Interviewer: The target is an A1S_2505 family phage non-structural protein from Pseudomonadota: MKRAFWSGDKIRRLNGKEIFVFGSNPQGRHGAGAARDAMSFGAVRFNGRGLQGSSYALVTKNLKAGFKEKSTGIVYEKEGYLSVSDEQIIDNIKELYACAESMPDYRFYIPYRLECWPNGGVKKSLNGHGAIKMLDLFFKAGTIPINISFHTSLKPYWR

The starting design is a 67-residue minibinder: MDSKFEKRYKRRMKKMSPEDRKKAEEVLKKLREIAKKDPEKYEKAIRAVRAQRPVPIFERLLKFMDR

The predicted pose of the binder on its target:
């Protein structure tokens, strides 16, 4: 299997053994951005982590300071933008890698892409990170499984 | 094996059908074996089990742990 990249402005449809990865919160409130799109792919309200239908919830943002995630025992001290540390996001990405490796016949799509405002400024996701920063966290988490597909706009930054 | 992981996993098992619970017990037995022999493989295996919530894909997990 060769590493594939996806193209276009967003993933609108999943075919066969495909998983839409989206930035999530530990509360599982999937109301905006890629998380809202994931609801059409089977994301489960109040499930903030891991595989759900044809989607995968990657915790990158917390909605309520002090929230304790019962499934992991993690306490999220901050809320909003940049509320989940780089180290915790890296650990969550390691969990995604294990899932992808256990499902080698599936392809996992990562929604981050380079996107600019009309004035040339780079758009950021609701977690406060840009696409290049997120890609860096993916590299810091280890060898990216071959069945994980990033957007073609990130290909020039592939190490 | 990490006792907190096992406690949380058994709590998940109580919410499963009897058929799924049998398969979940097989996963738990393999995790105990791996924990004794290969800590790096064990860490990856428990991450895969955590990632597949609320309903694990047991056939893929068992195959993954047999590698």
């Amino acid at each position: 299997m060769k590493r594939a990249f996806w193209s276009g402005d967003k993933i609108r449809r999943l075919n066969g053994k495909e998983i839409f990865v989206f930035g999530s919160n530990p509360q599982g409130r999937h109301g905006a951005g890629a998380a809202r799109d994931a609801m059409s792919f089977g994301a489960v309200r109040f499930n903030g982590r891991g595989l759900q239908g044809s989607s995968y919830a990657l915790v990158t943002k917390n909605l309520k300071a002090g929230f304790k995630e019962k499934s992991t025992g993690i306490v999220y001290e901050k809320e909003g933008y940049l509320s989940v540390s780089d180290e915790q996001i890296i650990d969550n990405i390691k969990e995604l890698y294990a899932c992808a490796e256990s499902m080698p016949d599936y392809r996992f799509y990562i929604p981050y892409r380079l996107e600019c405002w009309p004035n040339g400024g780079v758009k950021k996701s609701l977690n406060g990170h840009g696409a290049i920063k997120m890609l860096d966290l993916f590299f810091k988490a280890g060898t990216i499984p071959i069945n994980i597909s990033f957007h073609t706009s990130l290909k020039p930054y592939w190490r | 094996m990490d006792s907190k992981f096992e406690k949380r996993y058994k709590r998940r098992m109580k919410k499963m059908s009897p058929e799924d619970r049998k398969k979940a017990e097989e996963v738990l037995k393999k995790l105990r074996e791996i924990a004794k022999k290969d800590p790096e493989k064990y860490e990856k295996a428990i991450r895969a089990v955590r990632a597949q919530r609320p309903v694990p894909i047991f056939e893929r997990l068992l195959k993954f742990m047999d590698r």

Where do they meet?

Designer: Binder helix 3 lies against the target helix bearing Asp91, Lys94, Glu95, Ala98 and Glu101. Binder helix 4 covers target Ser102 and the following loop, through Tyr106. All structures and effects here come from a prediction model, with no binding measurements behind them.

Interviewer: What does the binder mutation F64K do?

Designer: The predicted effect is strongly negative. Phe64, in helix 4, rests against target Glu101 and Ser102, and with lysine the binder cannot be placed reliably. A possible charge pair apparently cannot replace the ring's packing.

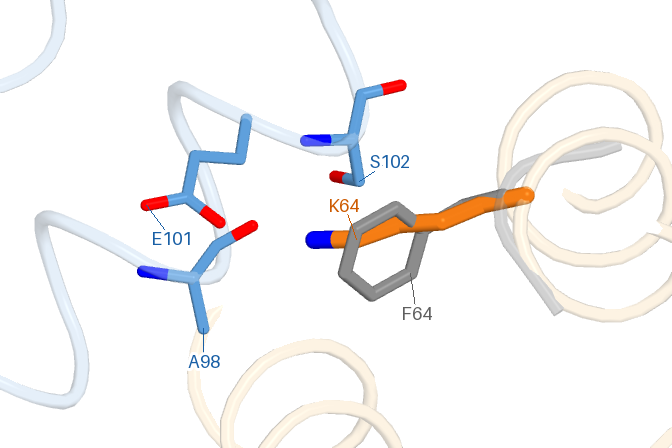
F64K overlaid on the earlier pose near target Ala98, Glu101 and Ser102, with the old side chain gray, the new one orange and target residues blue. Throughout, dashed lines are the polar contacts of just the one model drawn; the text follows the consensus of the predictions, so the two can differ.

Interviewer: And R50F, in helix 3?

Designer: It has a large negative predicted effect. Binder Arg50 only grazes target Glu95, yet the variant has no dependable binding position. A positive charge may suit this acidic surface better than a ring.

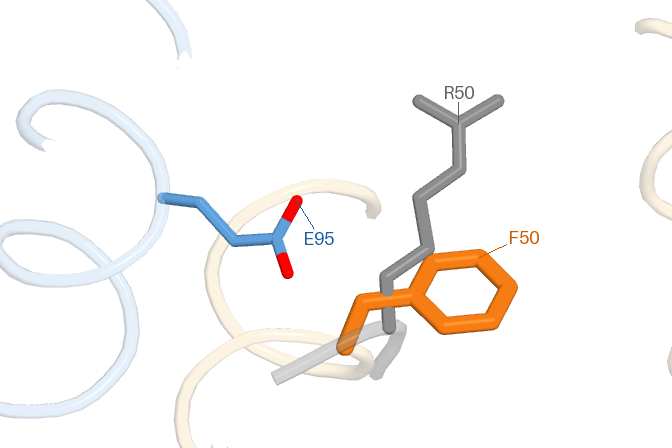
R50F overlaid on the earlier pose, with target Glu95.

Interviewer: What about R47Q?

Designer: The prediction is sharply negative. Arg47, in binder helix 3, forms a salt bridge with target Asp91 and lies along Lys94 and Glu95. With glutamine, the docking becomes uncertain. A shorter, neutral, polar side chain may offer too little attraction or packing.

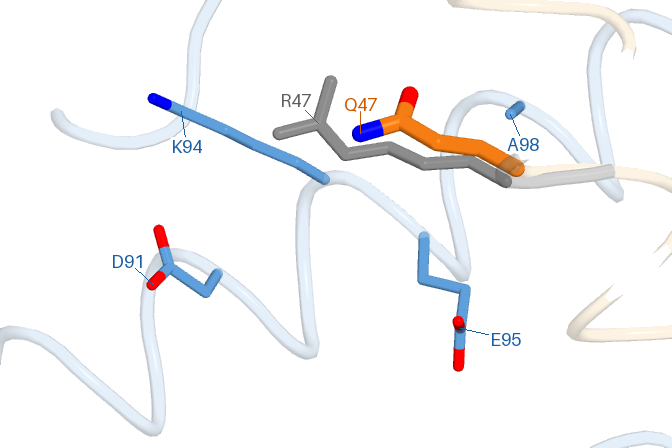
R47Q with target Asp91, Lys94, Glu95 and Ala98.

Interviewer: How does R67Y fare?

Designer: Its predicted effect is strongly negative. The binder's terminal arginine only brushes target Glu101 and Pro104, and such light contacts don't explain why tyrosine leaves the complex ill defined.

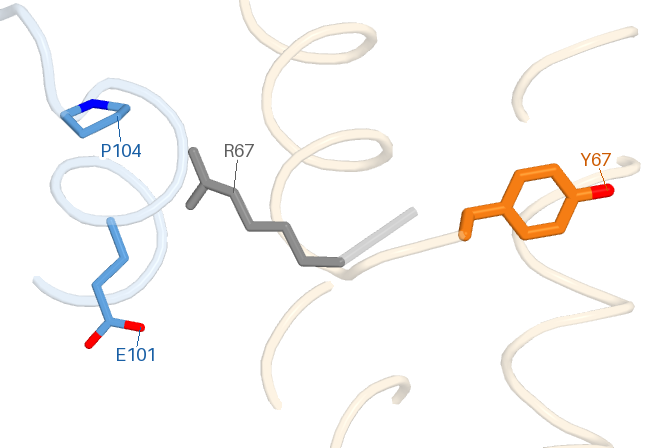
R67Y overlaid on the earlier pose, with target Glu101 and Pro104.

Interviewer: And F64N?

Designer: That is also heavily negative in the prediction. The ring against target Glu101 and Ser102 is gone, and no convincing arrangement emerges. Both polar replacements suggest that this position needs hydrophobic bulk.

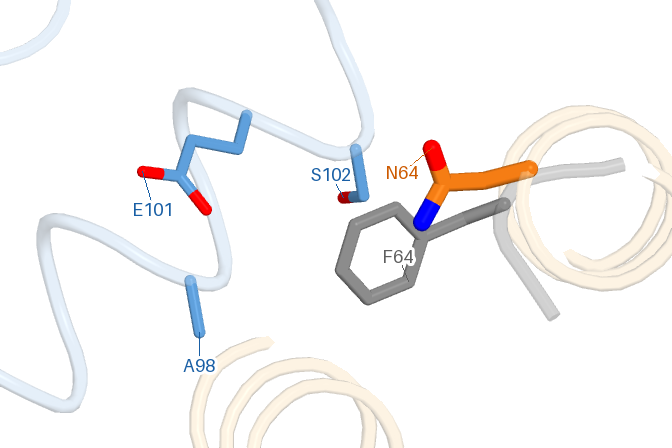
F64N with target Ala98, Glu101 and Ser102.

Interviewer: What happens with I57W?

Designer: A large negative effect is predicted. Ile57, in the binder loop between helices 3 and 4, leans on target Met103. The tryptophan variant has no reliable placement, perhaps because the indole is too big for the space.

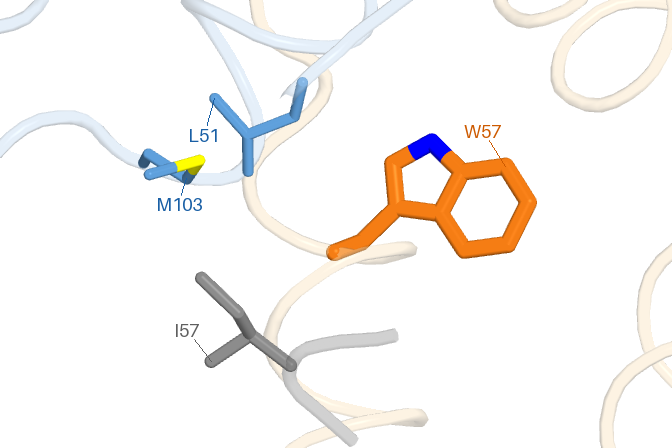
I57W overlaid on the earlier pose, with target Leu51 and Met103.

Interviewer: What about I46K?

Designer: The predicted effect is positive, so this variant replaces the starting design as the incumbent, the design that further mutations build on. Neither side chain at this helix 3 position keeps contact with the target. Binder Gln52 gains packing against target Leu51, so the benefit may be indirect.

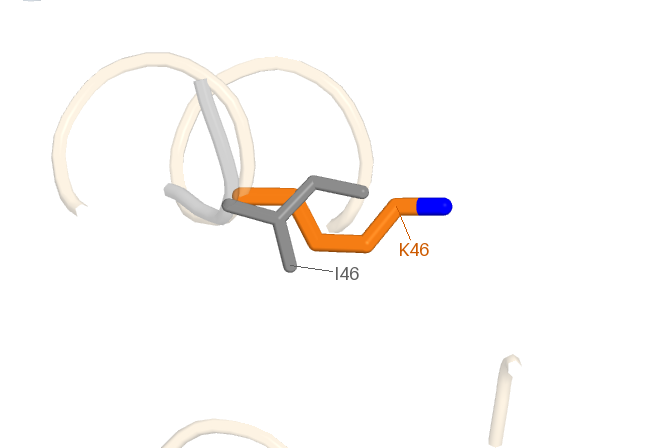
I46K, with no target residue close enough to draw.

Interviewer: And P54N?

Designer: It comes out positive in the prediction and joins I46K in the incumbent. The loop proline has no lasting target contact, whereas asparagine hydrogen-bonds to target Asn47. Binder Arg50, Arg53 and Val55 also gain packing against target Glu95, Ser71 and Leu51, respectively. Removing proline's rigid ring may let the loop settle closer.

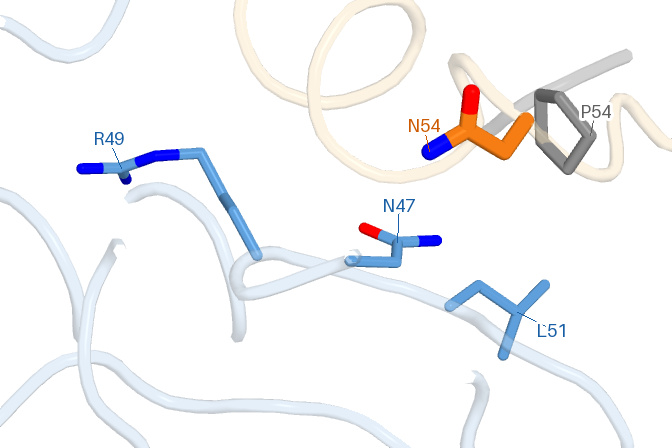
P54N with target Asn47, Arg49 and Leu51.

Interviewer: What does L61I do?

Designer: Its predicted effect is negative. Leu61, in helix 4, lightly touches target Ser102. Isoleucine loses that touch, and binder Arg8 loses a hydrogen bond to the backbone of target Thr72. Branching next to the backbone may suit this helix less well.

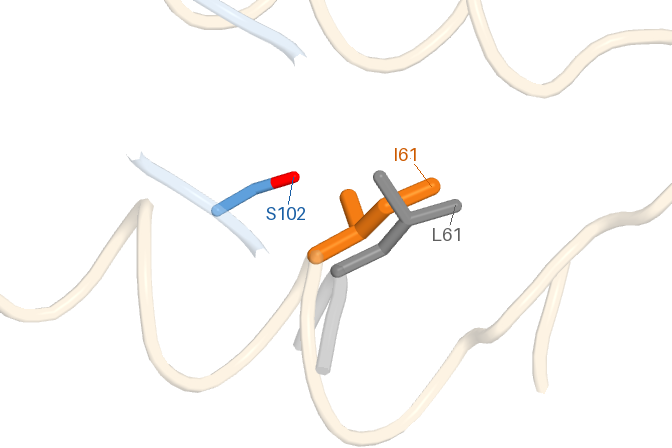
L61I with target Ser102.

Interviewer: How about I57V?

Designer: The predicted effect is neutral, and the incumbent stays. Valine gives up the contact with target Met103, and binder Arg8 loses its hydrogen bond, while binder Asn54 gains one to the backbone of target Arg49. Position 57 seems to tolerate shrinking better than enlarging, although tryptophan was assessed in an earlier design.

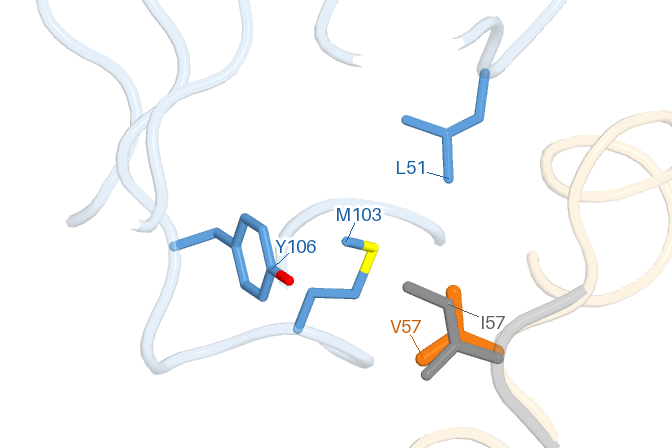
I57V with target Leu51, Met103 and Tyr106.

Interviewer: And K29R?

Designer: Essentially no change is predicted, so it isn't kept. The swap preserves the charge at a helix 2 position where neither residue engages the target. Elsewhere, binder Arg47 regains its salt bridge with target Asp91, which the incumbent lacks, and binder Arg8 loses its hydrogen bond.

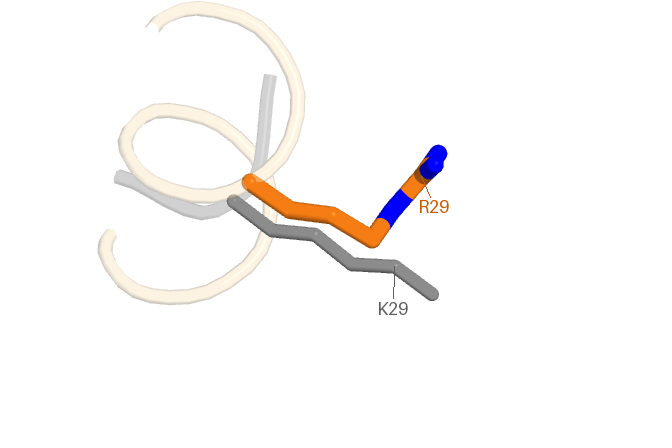
K29R, with no target residue close enough to draw.

Interviewer: What about R47D?

Designer: Here the prediction is negative. Arginine lies along target Lys94 and Glu95, despite sharing the lysine's charge. Aspartate keeps only the Glu95 contact, putting acid beside acid, and binder Arg50 loses its salt bridge to that glutamate. Repulsion and shorter reach probably both contribute.

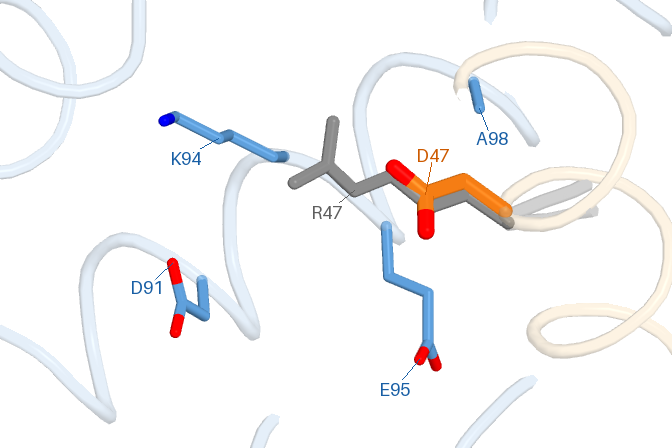
R47D with target Asp91, Lys94, Glu95 and Ala98.

Interviewer: And R8V, in helix 1?

Designer: It is neutral in the prediction and isn't carried forward. Valine loses both the packing and the hydrogen bond at target Thr72. Binder Arg47 gains a salt bridge to target Asp91 as binder Arg50 loses its own to Glu95. The helix 1 contact looks dispensable.

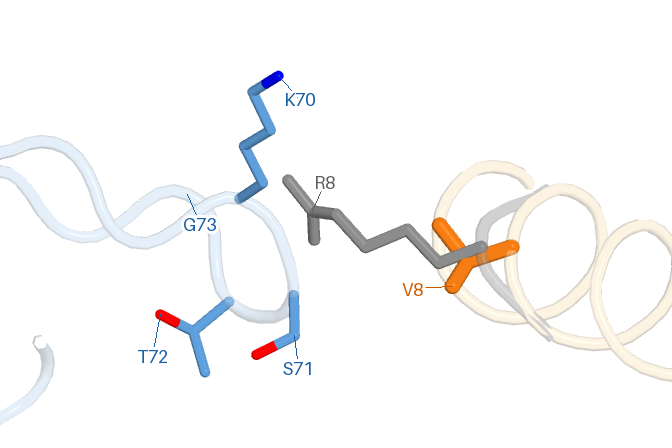
R8V with target Lys70, Ser71, Thr72 and Gly73.

Interviewer: How does R47M fare?

Designer: The predicted effect is neutral, so arginine stays. Methionine keeps the packing along target Lys94 and Glu95, though binder Arg8, Arg50 and Arg53 each lose a contact. Taken with glutamine and aspartate, this suggests that a long nonpolar stretch matters more than positive charge, with the caveat that glutamine was assessed in the starting design.

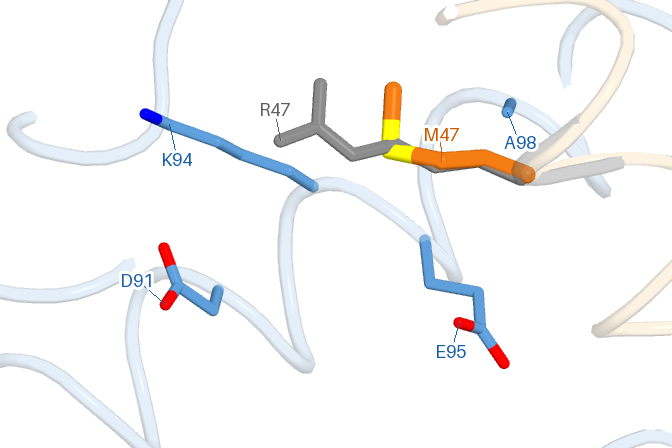
R47M with target Asp91, Lys94, Glu95 and Ala98.

Interviewer: What does R60F do?

Designer: A negative effect is predicted. Arg60, in binder helix 4, rests on target Met103 and Tyr106 and pairs with Asp105. Phenylalanine keeps the packing and removes a like charge near target Lys17, but cannot form the salt bridge. That loss probably dominates, even though binder Arg47 regains its bridge to target Asp91.

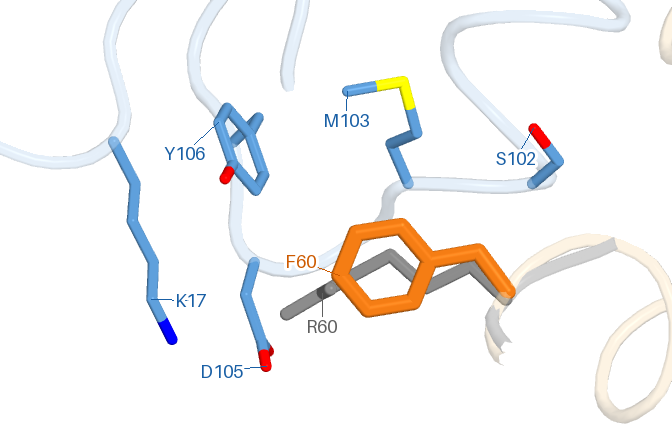
R60F with target Lys17, Ser102, Met103, Asp105 and Tyr106.

Interviewer: And V55N?

Designer: The predicted effect is positive, and the variant becomes the incumbent. Valine in this loop sits against target Leu51, while asparagine only skims target Leu51, Gln52 and Gly53. The binder's own Gln52 and Ile57 now meet that leucine, although its Arg8 hydrogen bond and Arg50 salt bridge are lost. Asparagine may help by letting its neighbours fit better.

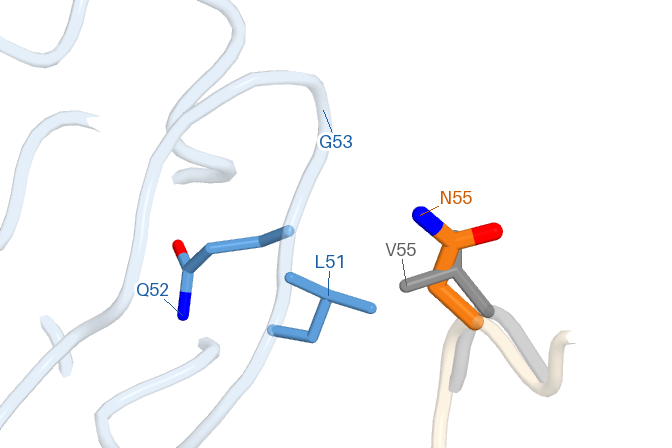
V55N with target Leu51, Gln52 and Gly53.

Interviewer: Which design is best overall?

Designer: I46K/P54N/V55N, which has a confidently modelled interface and a large positive predicted effect relative to the start. Its sequence is: MDSKFEKRYKRRMKKMSPEDRKKAEEVLKKLREIAKKDPEKYEKAKRAVRAQRNNPIFERLLKFMDR

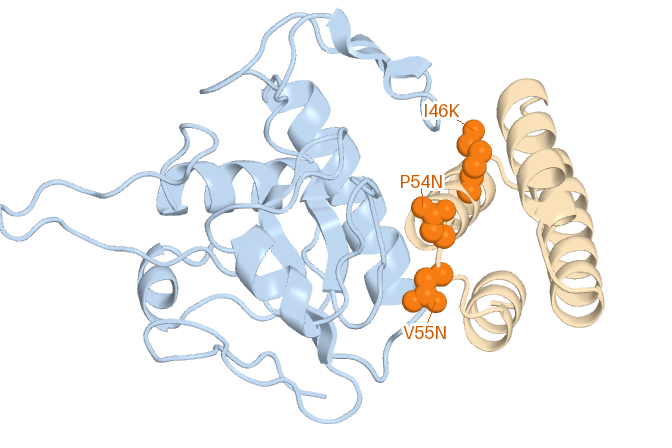
The final complex, with the target pale blue, the binder pale orange and the I46K/P54N/V55N side chains as orange spheres.

Interviewer: So what does this target want from a binder?

Designer: In helix 4, the predictions favor a hydrophobic ring at binder position 64, against target Glu101 and Ser102, and arginine at 60 to pair with target Asp105. In helix 3, they favor a long side chain such as arginine or methionine at 47, arginine over phenylalanine at 50, and lysine over isoleucine at 46, outside the contact surface. In the connecting loop, they favor asparagine at 54 to reach target Asn47, asparagine at 55, and a modest aliphatic residue at 57.

The modelled interface also rests on binder positions that no variant probes. Lys44 pairs with target Glu101, Ala48 sits on target Ala98, and Gln52 hydrogen-bonds to target Ser102. Ala51 nestles among target Tyr56, Glu95 and Cys99, with a backbone hydrogen bond to target Leu51.

The predictions argue against giving the binder lysine or asparagine at 64, glutamine or aspartate at 47, phenylalanine at 50 or 60, tryptophan at 57, isoleucine at 61, or tyrosine at 67.